# Mutating a nanobody against a putative zinc protease domain

The most distinctive residue of this site was a glutamate on one of the target's strands, surrounded in the starting model by side chains from the nanobody's CDR1 and CDR2. The target was a putative ATP-dependent zinc protease domain-containing protein from the Bacteroidota/Chlorobiota group. All structures and all changes in binding described here came from computation, not experiment.

Target sequence: MSAPLPASGALTTVGWREWVAFPDLGLPAVRCKVDTGAATSSLHASRIETFERDGEPWARFVVRPFFRRHRQVRVRCEAPIVDERHVRSSSGHEDLRIVVGVTLRLGVRSDAPQWPIEVTLADRASMQFPMLLGREAMKGRVAVDPGASFLLGHVEHAAALYE

Starting nanobody: EVQLLESGGGLVQPGGSLRLSCAASGRSSGLYIMGWFRQAPGKGREFVATITRIKLNTYYGDSVKGRFTISRDNSKNTAYLQMNSLRAEDTAVYYCAADYQVTEDVSDPDGYAYWGQGTQVTVSS

Numbering runs sequentially along each chain, without an antibody scheme. The glutamate was target Glu84, and the site around it mixed acidic residues (Glu52, Asp83, Asp95) with hydrophobic ones (Ile48, Pro57, Ile81, Leu96, Ile98). Each candidate carried one nanobody mutation and was compared with the reference, meaning the best design up to that point.

## 1. Y59F

Predicted binding was essentially unchanged by Y59F in CDR2. Tyr59 had rested against target His86 and Leu96 and hydrogen-bonded to the histidine. Phenylalanine kept the ring contacts but lacked the hydroxyl for that bond, which suggested the bond contributed little. The starting design remained the reference.

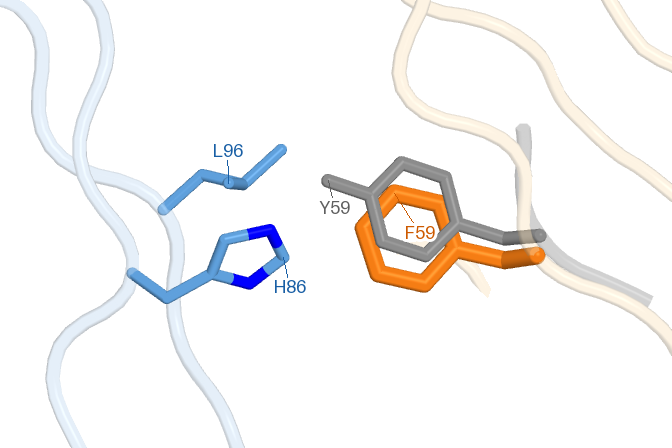
Y59F beside target His86 and Leu96, with the old side chain in gray, the new one in orange and target residues in blue. Here and below, any dashes link polar atoms that lie close in one sampled model; a bond that most other predictions lack is treated as absent in the text.

## 2. S29N

The S29N candidate scored level with the reference in silico. Ser29, in CDR1, only grazed target Glu52, and asparagine did the same. Swapping one neutral polar group for another at the rim left the interface much as it was, and serine stayed.

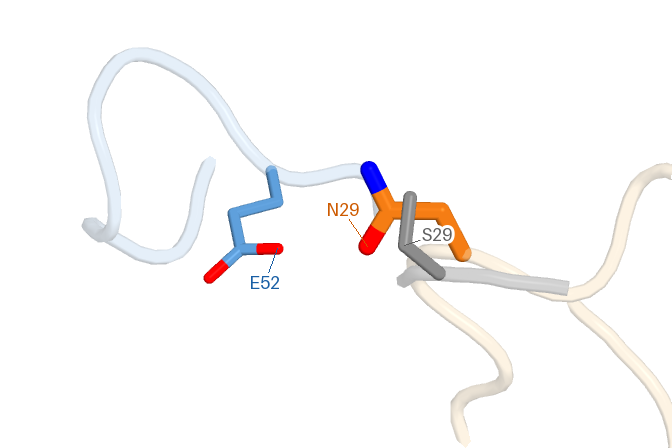
S29N near target Glu52.

## 3. S29E

With S29E, the nanobody was about as likely to bind, by the model. Where serine had made glancing contact, glutamate put a negative charge near target Glu52. Like charges repel, but a side chain at the edge can probably turn toward water and soften the penalty. The mutation was not kept.

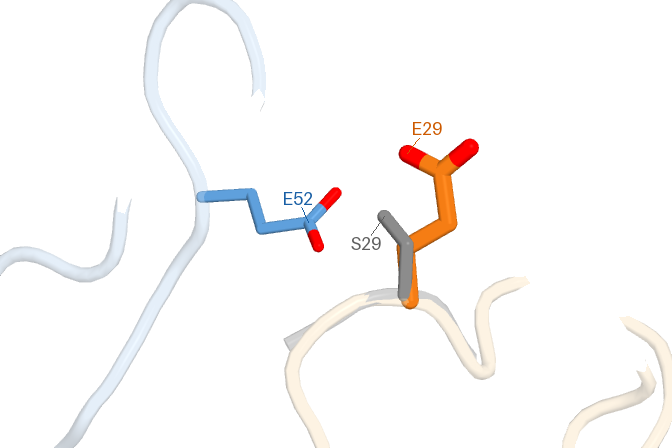
S29E and target Glu52.

## 4. I54W

I54W, in CDR2, scored far below the reference in silico. Ile54 had nestled against target Pro57, Ile81 and Glu84. The tryptophan candidate gave no reliable model of the complex, so its contacts could not be read. A plausible inference was that the large indole did not fit a space suited to a compact, branched side chain.

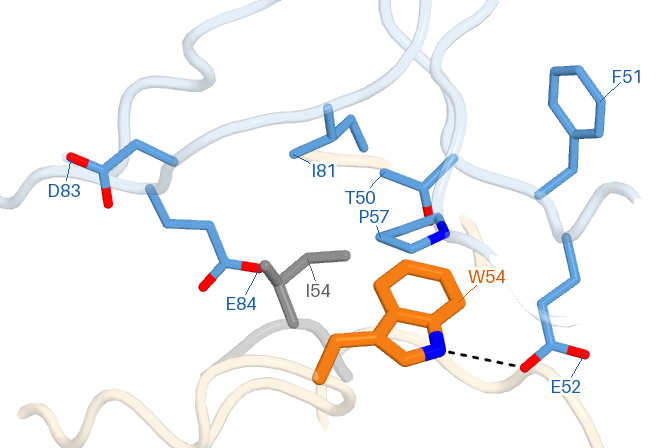
I54W with target residues including Pro57, Ile81 and Glu84.

## 5. K55Y

Predicted binding was much weaker after K55Y. Lys55, also in CDR2, had formed a salt bridge with target Asp83 and lain along Glu84. The tyrosine version could not be placed on the target with confidence. Replacing a flexible cation with a rigid, neutral ring probably cost a useful charge pairing on this acidic stretch, and lysine was retained.

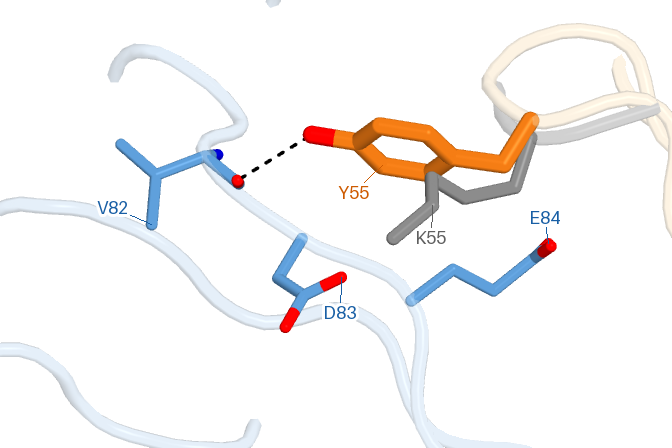
K55Y beside target Val82, Asp83 and Glu84.

## 6. Y32W

Y32W neither outperformed nor underperformed the reference in silico. Tyr32, in CDR1, had touched target Thr50, Glu84, Leu96 and Ile98 while hydrogen-bonding to Glu84. Tryptophan gave up the close packing with Glu84 but preserved the rest, including a hydrogen bond to it. Both residues pair an aromatic surface with a donor group, which likely made them interchangeable here. Tyrosine stayed.

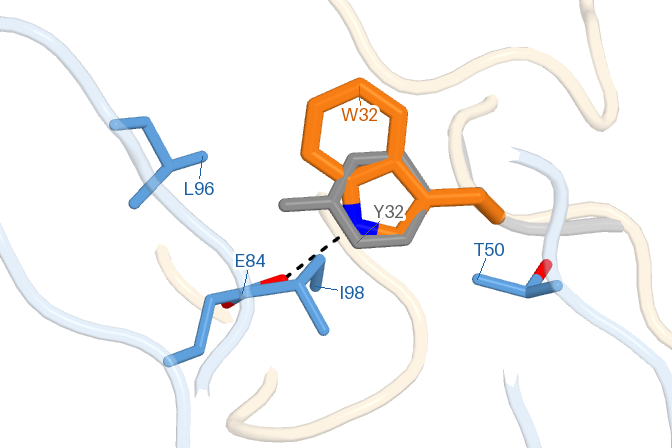
Y32W among target Thr50, Glu84, Leu96 and Ile98.

## 7. I54N

By the model, I54N made the nanobody far less likely to bind. No dependable pose emerged to compare with isoleucine's contacts at target Pro57, Ile81 and Glu84. Asparagine is close to isoleucine in size, so bulk could not explain both this result and the tryptophan one. The position seemed to need hydrophobic character as well as the right shape.

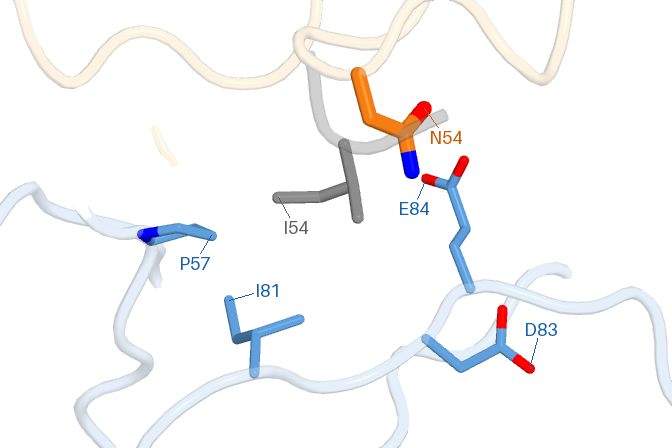
I54N laid onto the earlier design's pose, with target Pro57, Ile81, Asp83 and Glu84.

## 8. Y100R

In CDR3, Y100R left predicted binding about where it had been. Tyr100 had engaged target Thr50 through a hydrogen bond between the two backbones, and arginine preserved it. A main-chain contact can survive a very different side chain, which probably explained the tolerance. The reference did not change.

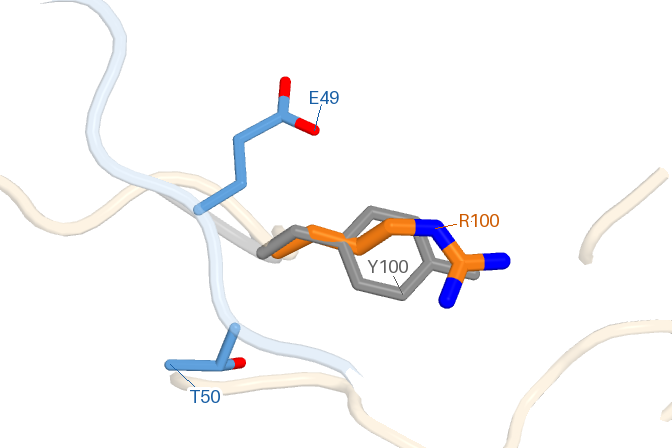
Y100R near target Glu49 and Thr50.

## 9. T52P

T52P underperformed the reference by a wide margin in silico. Thr52, in CDR2, had sat against target Glu84 and hydrogen-bonded to it, whereas the proline candidate had no trustworthy bound structure. Proline cannot donate a hydrogen bond, and its ring restricts the backbone. Either the lost bond or a distorted loop could have been responsible, and the mutation was dropped.

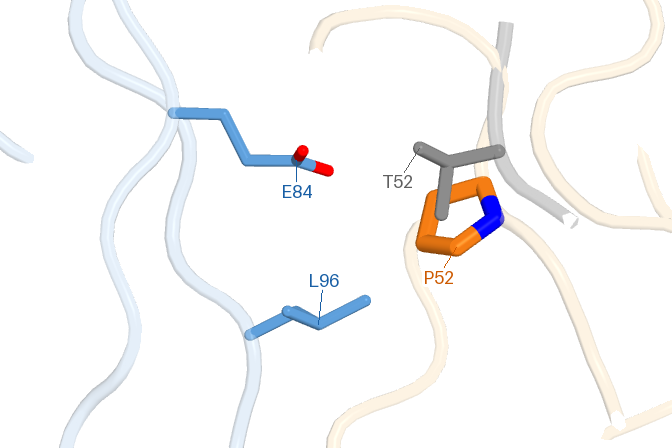
T52P with target Glu84 and Leu96.

## 10. K55R

Predicted binding was stronger with K55R. Arginine retained lysine's salt bridge to target Asp83 and its contact with Glu84, while adding packing against Asp83 and a hydrogen bond to the backbone of Val82. Its broad guanidinium group plausibly offered more donors and more surface while preserving the charge that tyrosine had removed.

A backbone hydrogen bond to target Glu84 also appeared, but lysine had gained that too in the Y59F, S29E and Y100R candidates without a predicted benefit. The K55R candidate became the reference.

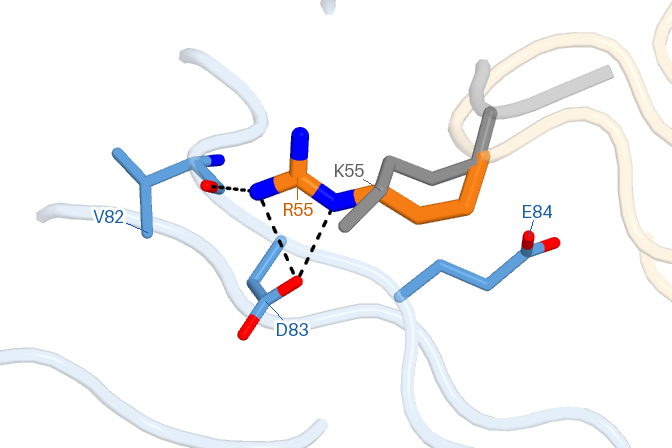
K55R alongside target Val82, Asp83 and Glu84.

## 11. N57L

Adding N57L made no real difference to predicted binding. Asn57, in CDR2, had hydrogen-bonded to target Glu84, while leucine instead leaned on Glu84 and His86. The new nonpolar contact may have offset the lost bond, or neither may have mattered much. Asparagine was kept.

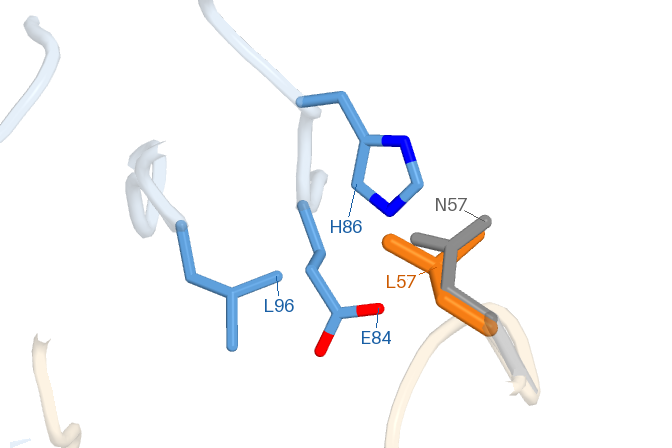
N57L near target Glu84, His86 and Leu96.

## 12. L31K

The L31K candidate was much less likely to bind, by the model. Leu31, in CDR1, had only brushed target Thr50, and the lysine version yielded no convincing complex. So faint a contact did not explain the size of the drop. Leucine may have supported the loop's shape, which would matter because its neighbors Gly30 and Tyr32 both engaged the target.

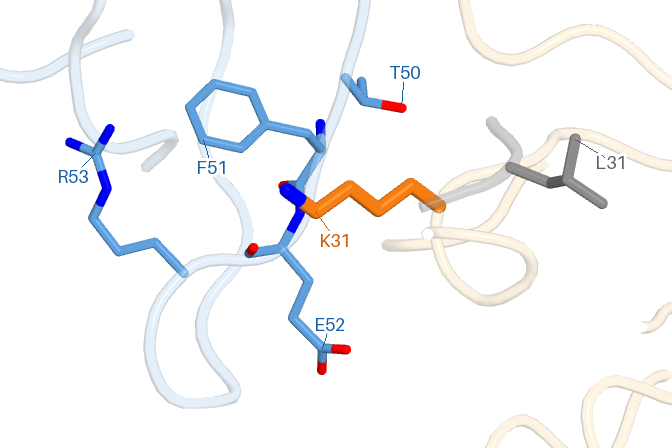
L31K laid onto the earlier design's pose, near target Thr50, Phe51 and Glu52.

## 13. V102W

V102W weakened predicted binding sharply. Val102, in CDR3, had fitted against target Ile48 and Ile98, with a main-chain hydrogen bond to Ile48. The tryptophan candidate's placement was too uncertain to interpret. Its ring was probably too large for that spot and may have kept the backbones from pairing, so valine stayed.

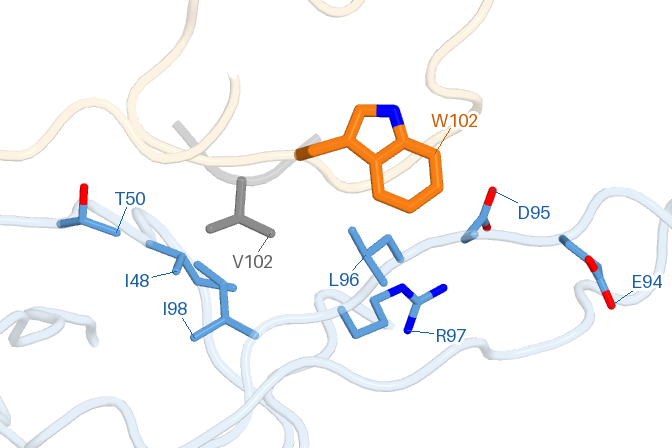
V102W with target residues including Ile48, Leu96 and Ile98.

## 14. R53W

R53W outperformed the reference in silico. Nanobody Arg53, in CDR2, had formed a salt bridge with target Glu52. Tryptophan lost that pairing but spread across target Thr50, Phe51, Glu52 and Pro57, and nanobody Tyr100 gained a further backbone hydrogen bond to Thr50. Covering this patch with a broad ring was apparently worth more than the salt bridge, whose benefit water may have diluted. This candidate, carrying K55R and R53W, became the reference.

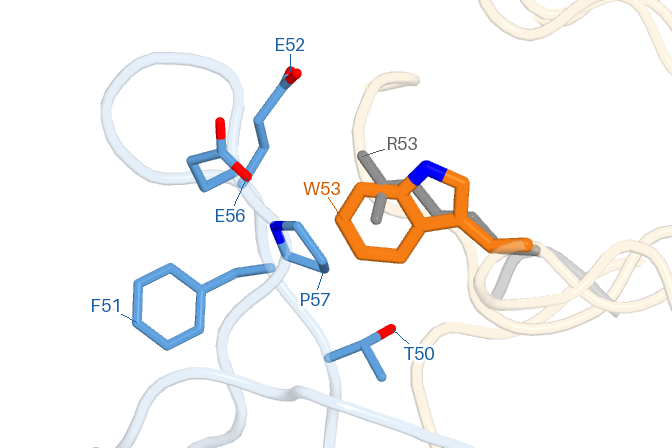
R53W with target Thr50, Phe51, Glu52 and Pro57.

## 15. I54Y

I54Y fell well below the reference in predicted binding. Isoleucine had contacted target Pro57, Ile81, Asp83 and Glu84. Tyrosine lost Glu84 but reached Val82 and hydrogen-bonded to its backbone. Elsewhere, nanobody Tyr100 picked up contact with target Glu49, while backbone hydrogen bonds from Arg55 to Glu84 and from Tyr100 to Thr50 were lost. The larger ring seemed to unsettle the surrounding interface, consistent with the earlier preference for a compact hydrophobic residue. It was not adopted.

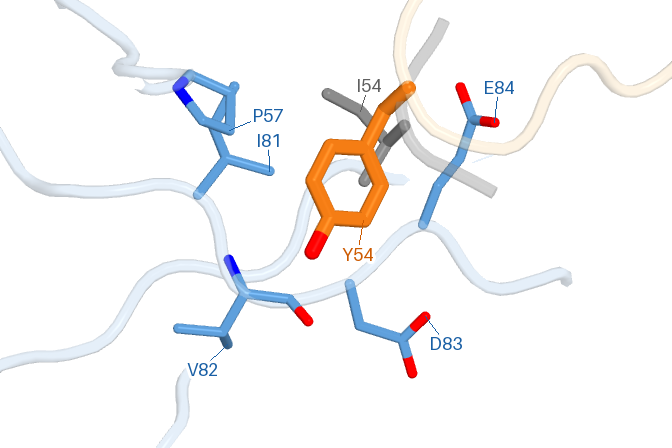
I54Y among target Pro57, Ile81, Val82, Asp83 and Glu84.

## The final design

The best design combined R53W and K55R. Its predicted binding was much stronger than the starting nanobody's, although the modelled interface was only moderately confident.

Final nanobody: EVQLLESGGGLVQPGGSLRLSCAASGRSSGLYIMGWFRQAPGKGREFVATITWIRLNTYYGDSVKGRFTISRDNSKNTAYLQMNSLRAEDTAVYYCAADYQVTEDVSDPDGYAYWGQGTQVTVSS

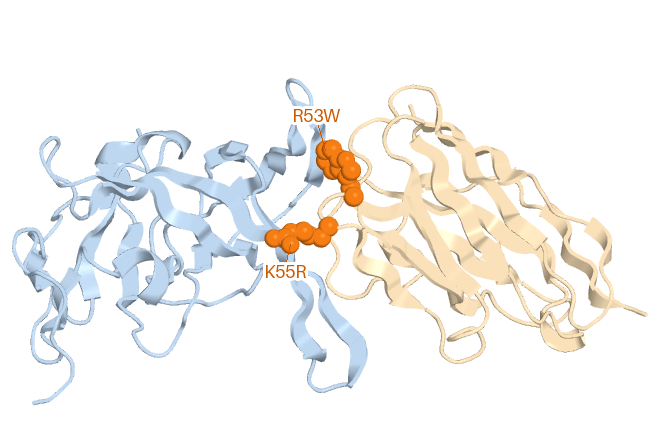
The whole final complex, with the target in pale blue, the nanobody in pale orange and side chains that differ from the start as orange spheres.

## What the predictions favored

The predictions favored an interface centered on CDR2. That meant threonine at nanobody position 52 to bond with target Glu84, a broad aromatic at 53 over the Thr50–Glu52 stretch and Pro57, and isoleucine at 54 against Pro57 and Ile81. Position 55 suited a cation facing target Asp83, with arginine preferred to lysine.

Outside CDR2, the models supported an aromatic hydrogen-bond donor at nanobody position 32, leucine at 31, and a small hydrophobic residue at 102 against target Ile48 and Ile98. Positions 29, 57, 59 and 100 tolerated the substitutions tried, without gain.

The predictions argued against large rings at 54 or 102, asparagine at 54, tyrosine at 55, proline at 52 and lysine at 31. Although the site was acidic, they favored matching each side chain to its own patch over simply adding positive charge.